Side-chain chemistry at a minibinder interface with a metallo-beta-lactamase domain

A site built from aliphatic and aromatic side chains, bordered by charged ones, poses a problem of fit: a binder must cover the nonpolar surface without crowding it or burying unpaired polar groups. Such a site lay on the strands and loops of a metallo-beta-lactamase domain-containing protein from the Terrabacteria group, and an 89-residue minibinder was varied against it. All structures and binding effects were computed, and none was tested experimentally.

Target sequence: MANELSGNVKPIAPGDRIEAAGIKIEAVPAYNTVESRLEAHPQRNRWVGYVLELGGRTYYHAGDTDHLPELERLRSEVAFVPIGGTFTMDADEAAGLVKKISPKVAVPMHYGFVVGSKTDAQRFKKAARPVEVAILTPTNAFKQ

Starting binder sequence: NAAAEIFDPESFKITPLTVFAIILAVALLESAASGRPYDRLSERQLRALAAEARAYGISRREMRRIFRVQGVSDELIEEYLRRMGYPPN

The predicted pose of the binder on its target:
């Protein structure tokens, strides 16, 4: 592991809290529990999502995770959740999580990191009602 | 002000700038947690950020503004814009 060889820094882990430059972040667990995708994001890796305070608002960025019971107590004004399926929650599973968190706005992640389609995003929006969903359409170029 | 352009104070409207600002904030705090100075992003982080900026259509001007709002030094901003592949301006 490159971090183990660097000599003085540990990777961020669940429960860590960091504050810098007016941004507060708390790391929360991110891992899979569904058997067919366990090895994509195993709990033993201690990977994380984030709860951020930024610009006077709270955001949850789930990272790659299934719907974990410990996430159901999270509260954030905005939540970014994966909907790609294969290696993460699908649209229906992600809708279940965001309904427990009850953010003002949920955003399905299509950052080119998750295989997904516009159809998946619309399915998520329908399944997540009455939570407001913002779907962003990615481009393939820097804007001028 | 620059922060208001990124975080709409009157609504929860989410724009490409909002999404990218969150991604950048995560990268900066992960850098700090790794023992690097807060605004010293790795080559891997810059490459990932450039891919996100292309995906969300972030302009050079918008990127400079986001970096500045999130506390990246002016010297590093111009270097990062070049390394991310933004055309000179």
């Amino acid at each position: 592991m490159a971090n183990e060889l660097s000599g003085n820094v540990k990777p961020i882990a669940p429960g860590d809290r960091i504050e810098a430059a007016g941004i507060k972040i708390e790391a929360v667990p991110a891992y899979n529990t569904v058997e067919s995708r366990l090895e994509a994001h195993p709990q033993r890796n201690r990977w994380v999502g984030y709860v951020l305070e930024l610009g006077g608002r709270t955001y949850y960025h789930a990272g790659d995770t299934d719907h974990l019971p410990e996430l159901e107590r999270l509260r954030s004004e905005v939540a970014f959740v994966p909907i790609g399926g294969t290696f993460t929650m699908d649209a229906d599973e992600a809708a279940g999580l965001v309904k427990k968190i009850s953010p003002k706005v949920a955003v399905p992640m299509h950052y080119g990191f998750v295989v997904g389609s516009k159809t998946d995003a619309q399915r998520f929006k329908k399944a997540a009602r009455p939570v407001e969903v913002a779907i962003l359409t990615p481009t393939n170029a820097f804007k001028q | 002000n620059a922060a208001a352009e990124i975080f709409d104070p009157e609504s929860f409207k989410i724009t490409p700038l909002t999404v990218f600002a969150i991604i950048l904030a995560v990268a900066l705090l992960e850098s700090a947690a790794s023992g690097r100075p807060y605004d010293r992003l790795s080559e891997r982080q810059l490459r990932a950020l450039a891919a996100e900026a292309r995906a969300y259509g972030i302009s050079r001007r918008e990127m400079r503004r986001i970096f500045r709002v999130q506390g990246v030094s002016d010297e590093l901003i111009e270097e990062y814009l070049r390394r991310m592949g933004y055309p000179p301006n």

Each step made substitutions in the template, the best binder so far, and was compared with it.

In the first step, I14Y with S34L was predicted to be strongly affinity-reducing. Binder I14 had rested on target V78 and V107, and S34 on target V9. The variant had no reliable placement, so crowding by the larger side chains was only a conjecture.

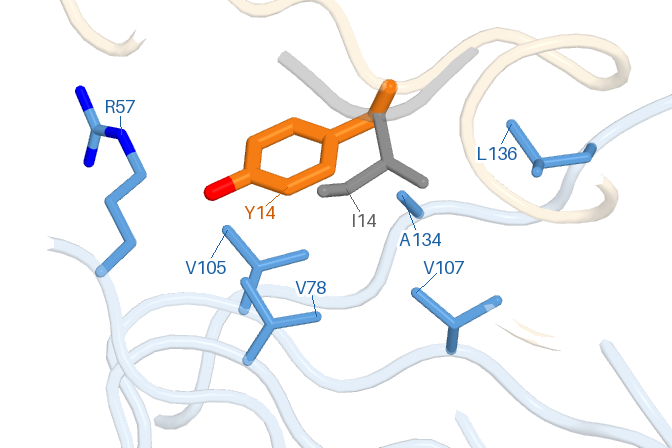
I14Y near target V78 and V107, with the old side chain gray, the new orange and target residues blue. Only one of the repeated predictions is pictured each time, with dashes for its possible hydrogen bonds; some don't hold up in repeat predictions, and the text doesn't count them.

A33V with R54Q made predicted binding deteriorate. Binder position 33 moved from target I18 to P11 and I12. Q54 kept the backbone hydrogen bond to target A141 but lost the one to T139, and binder L29 left target A20 and I23. Either substitution could have been responsible.

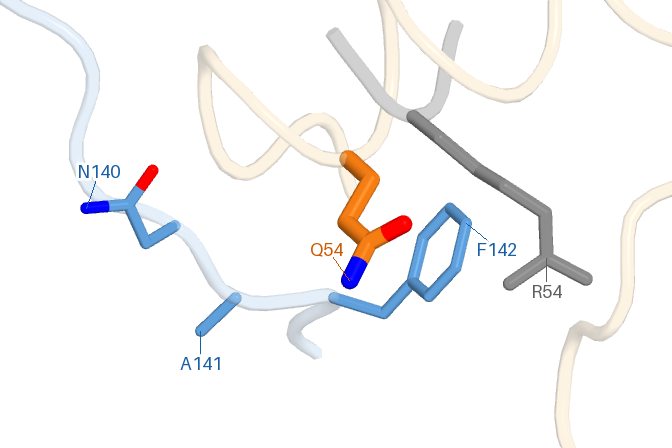
R54Q beside target N140, A141 and F142.

With S34R, R54K and Y56P, computed affinity fell steeply. Binder R54 had hydrogen-bonded to target T139 and A141, while Y56 grazed target L136 and T139. No dependable pose emerged; proline, lacking an amide hydrogen, may have disturbed the third helix.

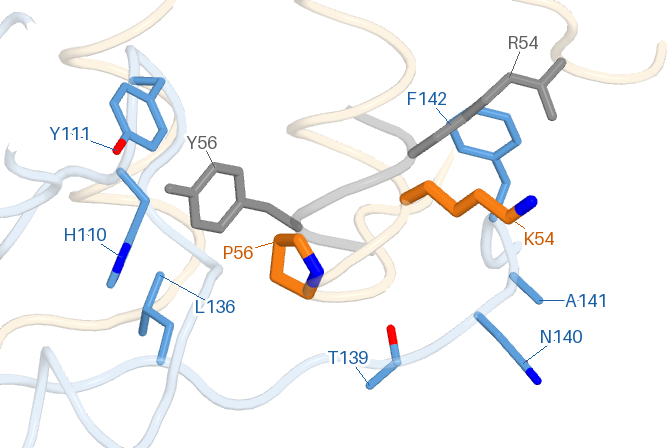
R54K and Y56P near target L136, T139 and A141.

G35W, E52L and E62D were together estimated to be sharply affinity-reducing. Of the original residues, only binder E62 had a firm contact, a salt bridge to target K143. The variant's position was uncertain, leaving the loss unexplained.

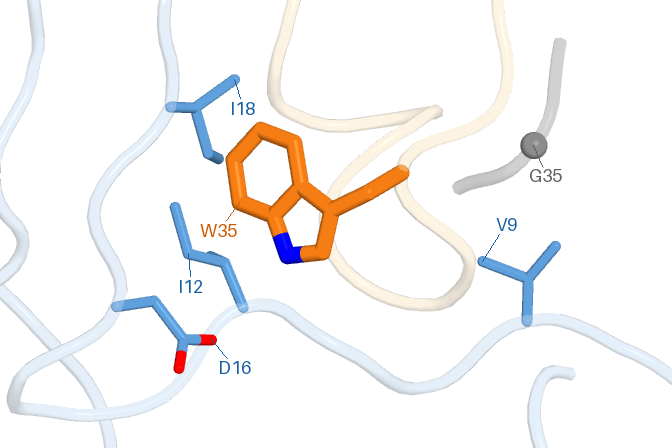
G35W, laid onto the earlier pose, near target V9, I12 and I18.

Modeled binding worsened after S11N and T15V. Binder S11 had made a backbone hydrogen bond to target R57, and T15 had brushed target L136. The complex could not be modeled convincingly, so the cause remained open.

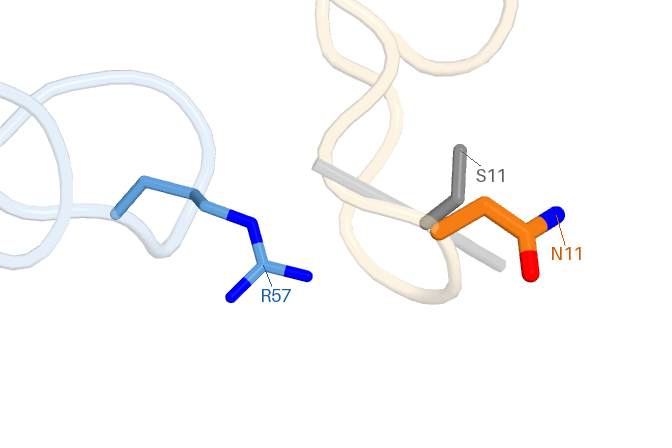
S11N beside target R57.

With D8V and Y38D, expected affinity dropped heavily. Binder D8 had made a backbone hydrogen bond to target R57, and Y38 had covered target A20 and A21. A carboxylate would suit those alanines poorly, although no trustworthy pose was available to show this.

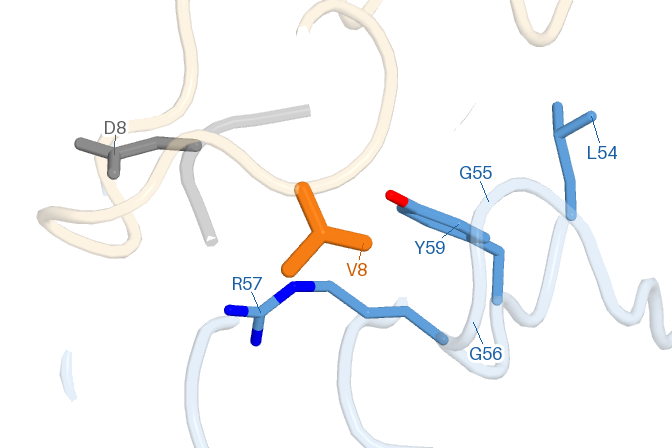
D8V, laid onto the earlier pose, near target G55 and R57.

F7S with E62D was predicted to be roughly affinity-neutral. Binder position 7 lost target L54 and G55, and position 62 lost its salt bridge. The binder shifted, and new contacts from its second helix to target Y59 and V114 may have compensated. The starting design remained the template.

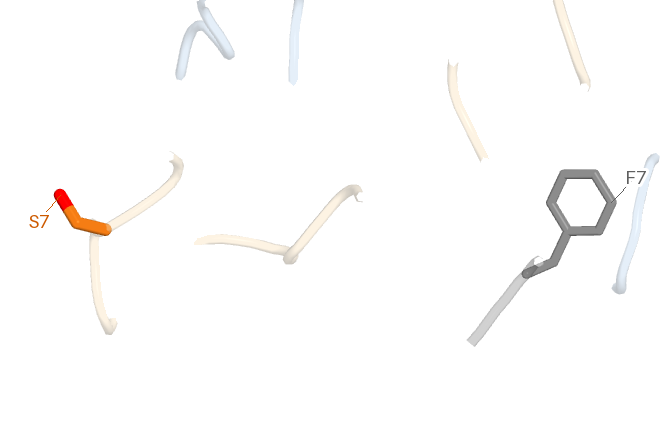
F7S, with the old binder laid onto the new pose and no target residue close enough to draw.

F12I and P16V caused computed binding to deteriorate. Binder F12 had lain against target R57, E77, K104 and V105, and P16 had skimmed target L136. In a different pose, the new isoleucine only grazed target I12, and the valine found no steady partner.

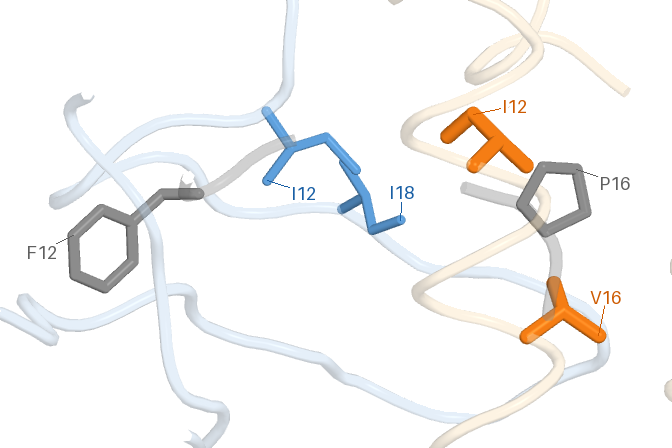
F12I and P16V, with the old binder laid onto the new pose, and target I12 and I18.

With A33R, Y38F and E52R, predicted affinity declined. Binder A33 had sat on target I18, a nonpolar setting perhaps ill suited to a long, charged arginine. The pose was too uncertain to assign blame.

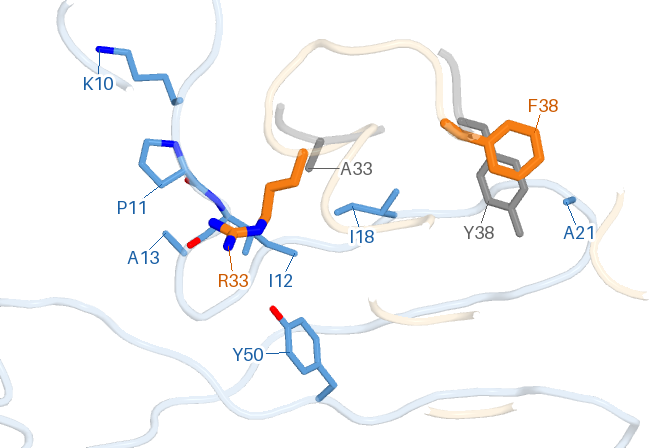
A33R and Y38F, laid onto the earlier pose, near target I12, I18 and A21.

F12I with E52R was computed to be strongly affinity-reducing. The broad contact of binder F12 gave way to no credible pose. Both substitutions had appeared in earlier losses, but neither was tested alone.

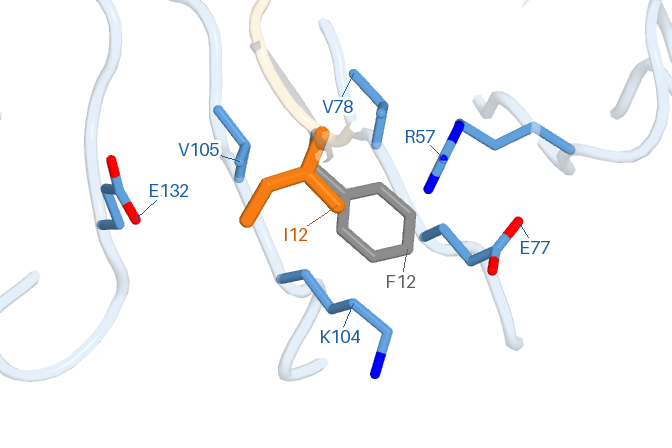
F12I near target R57, K104 and V105.

With F12L, Y38F and Q70F, predicted binding improved greatly, and this variant became the template. Binder L12 retained target R57, K104 and V105, F38 moved to target L5, and F70 settled on target I23, which glutamine had only grazed. The pose shifted, bringing binder I22 and V26 against target H61. Added nonpolar burial plausibly helped, though credit could not be divided.

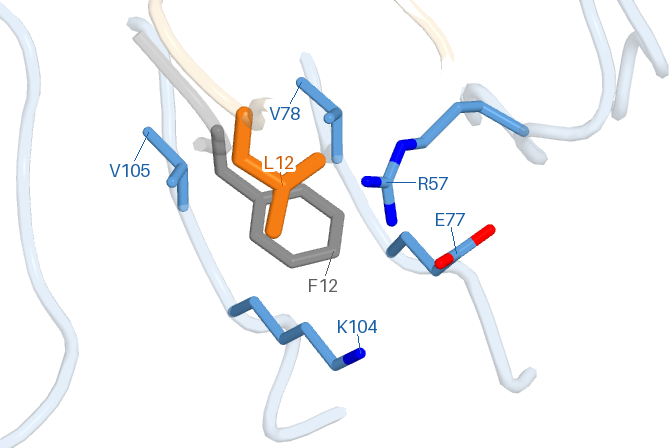
F12L beside target R57, K104 and V105.

With F7L, V26S and F70L, modeled affinity fell sharply. The leucines kept their target partners, L54 and Y59 for binder position 7 and I23 for position 70, while S26 kept target H61 but lost Y50. Smaller side chains probably buried less surface, with serine adding polarity to a nonpolar contact.

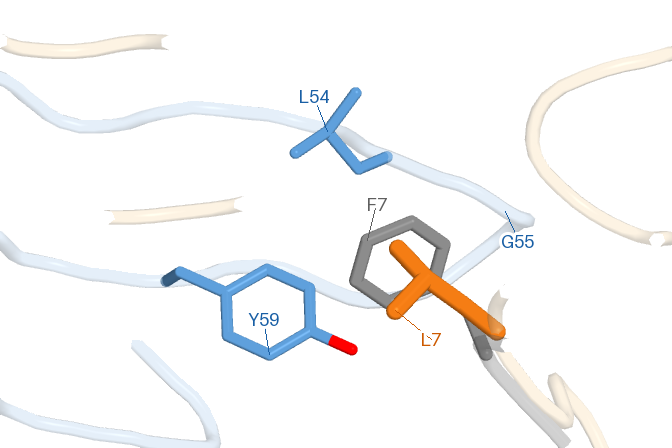
F7L beside target L54, G55 and Y59.

E10R with I23H was predicted to be affinity-enhancing, and both entered the template. Binder R10, like the glutamate, only skirted target R57, and H23 lightly met target H61, F80 and M109, where isoleucine had no steady contact. Binder A55 gained a backbone hydrogen bond to target N140 and Y56 reached target T137 and P138, while A53 and R54 lost contacts. These changes did not clearly explain the gain.

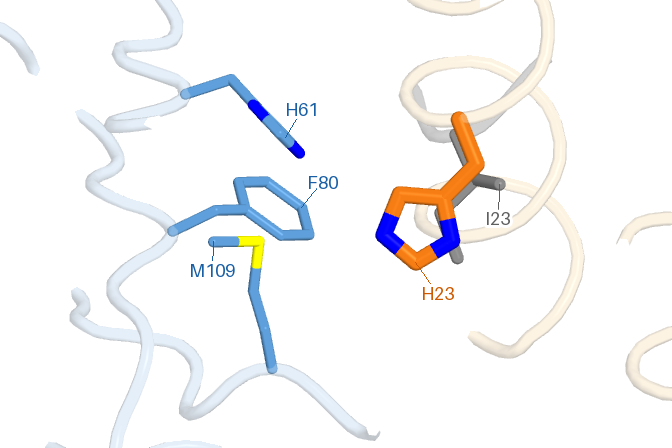
I23H near target H61, F80 and M109.

Computed binding held about steady after A32Q and V72L, which were not retained. Binder position 32 exchanged glancing contacts with target V9, K10 and P11 for equally faint ones with I18 and A20. Position 72 still had no steady partner.

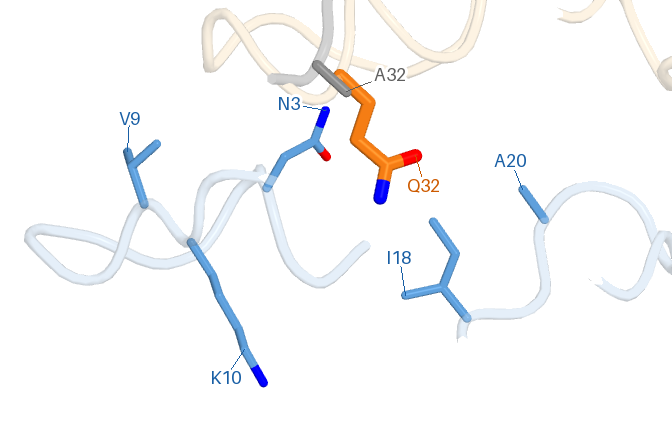
A32Q near target V9, I18 and A20.

With S11T, A32Q and R61S, expected affinity stayed about where it was, and the template was unchanged. Binder Q32 now leaned on target I12, but F70 lost target L54, possibly offsetting this. Binder position 11 still only grazed target R57, and position 61 had no stable contact.

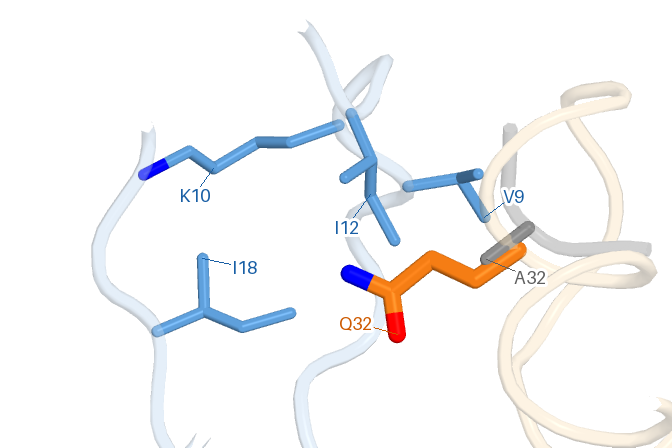
A32Q near target V9, K10 and I12.

S11T, T18Q and A32Q were estimated to be affinity-enhancing and were carried forward. Binder T11 stayed marginal, Q32 again met target I12, and I14 gained target L136 as Y56 lost it. The variant differed from the previous one only in carrying T18Q and keeping R61. Since Q18 gave up threonine's faint contact with target Y59, any benefit from it was presumably indirect.

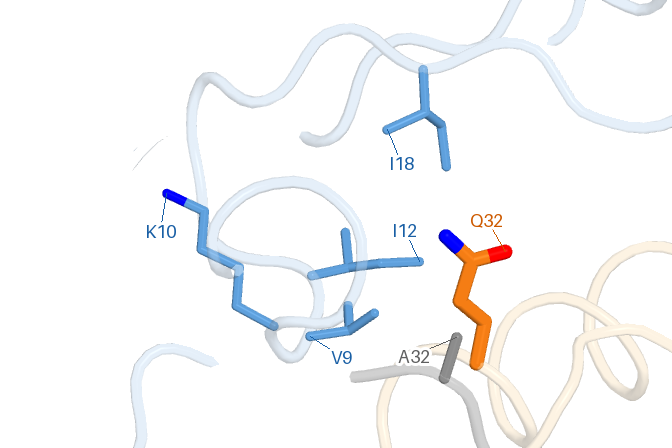
A32Q near target I12 and I18.

Predicted binding deteriorated greatly with F7Y, E30Q and F70D. Binder Y7 preserved the contacts with target L54 and Y59, but Q30 lost the hydrogen bond to target Y50, and D70 no longer covered target I23 and L54. A weaker hydrogen-bond acceptor and a charge beside aliphatic residues were both plausible causes.

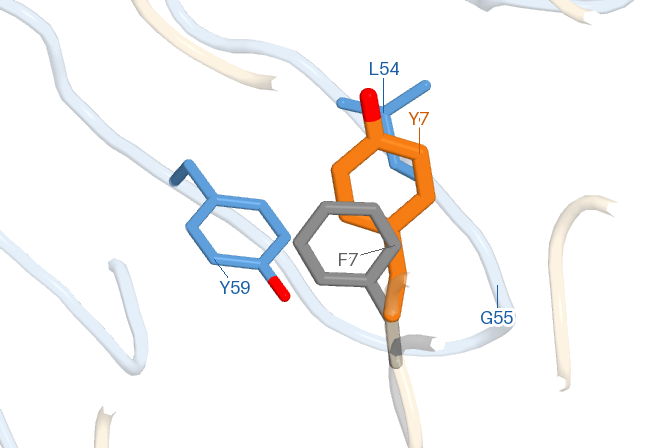
F7Y beside target L54, G55 and Y59.

With L29M and A33I, computed affinity fell steeply. Binder M29 kept target I25 and Y50 and added I18, while I33 stayed on target I12. The contacts did not explain the loss, although every larger residue tried at position 33 had accompanied a decline, suggesting limited room.

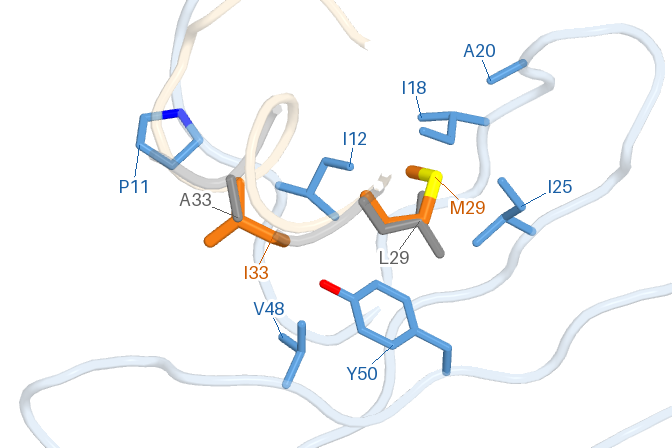
L29M and A33I among target I12, I18, I25 and Y50.

A3Q, P9L and V26I were predicted to be affinity-reducing. Binder Q3 hydrogen-bonded to the backbone of target G22 and G55, L9 added target G55 while keeping its bond to R57, and I26 added target L52. However, the pose shifted, parting binder I14 and P16 from target L136 and binder L29 from target Y50, which may have outweighed the gains.

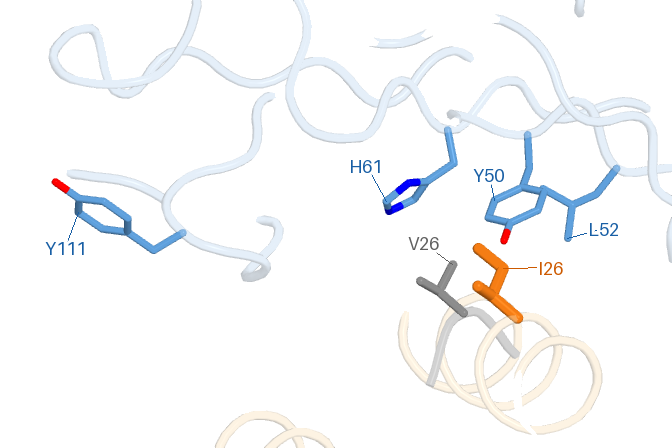
V26I near target Y50, L52 and H61.

The best design was therefore the template from the sixteenth step, carrying E10R, S11T, F12L, T18Q, I23H, A32Q, Y38F and Q70F. Its interface was modeled with confidence, and it was predicted to bind far better than the starting design.

Final binder sequence: NAAAEIFDPRTLKITPLQVFAIHLAVALLESQASGRPFDRLSERQLRALAAEARAYGISRREMRRIFRVFGVSDELIEEYLRRMGYPPN

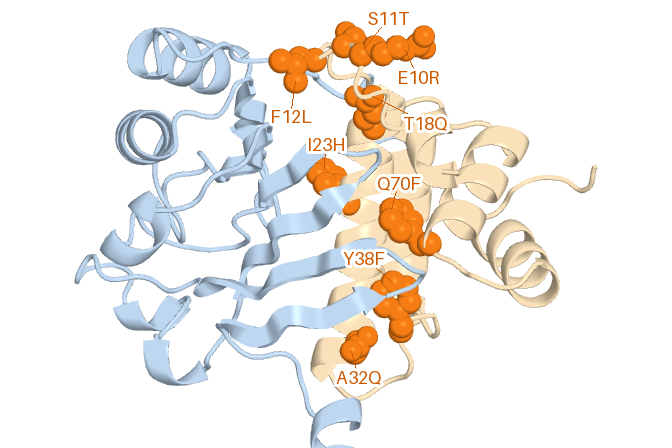
The final complex, with the target pale blue, the binder pale orange and side chains that differ from the start as orange spheres.

The predictions favored close nonpolar coverage of the target's strands. Binder I14, V19, I22, V26 and L29 supplied aliphatic side chains along a surface running from target V107 and L136, through F80 and H61, to Y50 and I25. Around them, the favored design placed leucine at binder position 12 against target R57 and K104, and phenylalanines at 7, 38 and 70 against target Y59, A20, I23 and L54. It also kept a small alanine at 33 beside target I12, a glutamate at 30 bonded to target Y50, and backbone hydrogen bonds from binder P9 and A55 to target R57 and T139.

The predictions disfavored variants with more bulk at binder positions 14 or 33, isoleucine at 12, serine or isoleucine at 26, or aspartate at 38 or 70. Because substitutions always came in groups, these preferences remained inferences, and additional contacts alone did not ensure better predicted binding.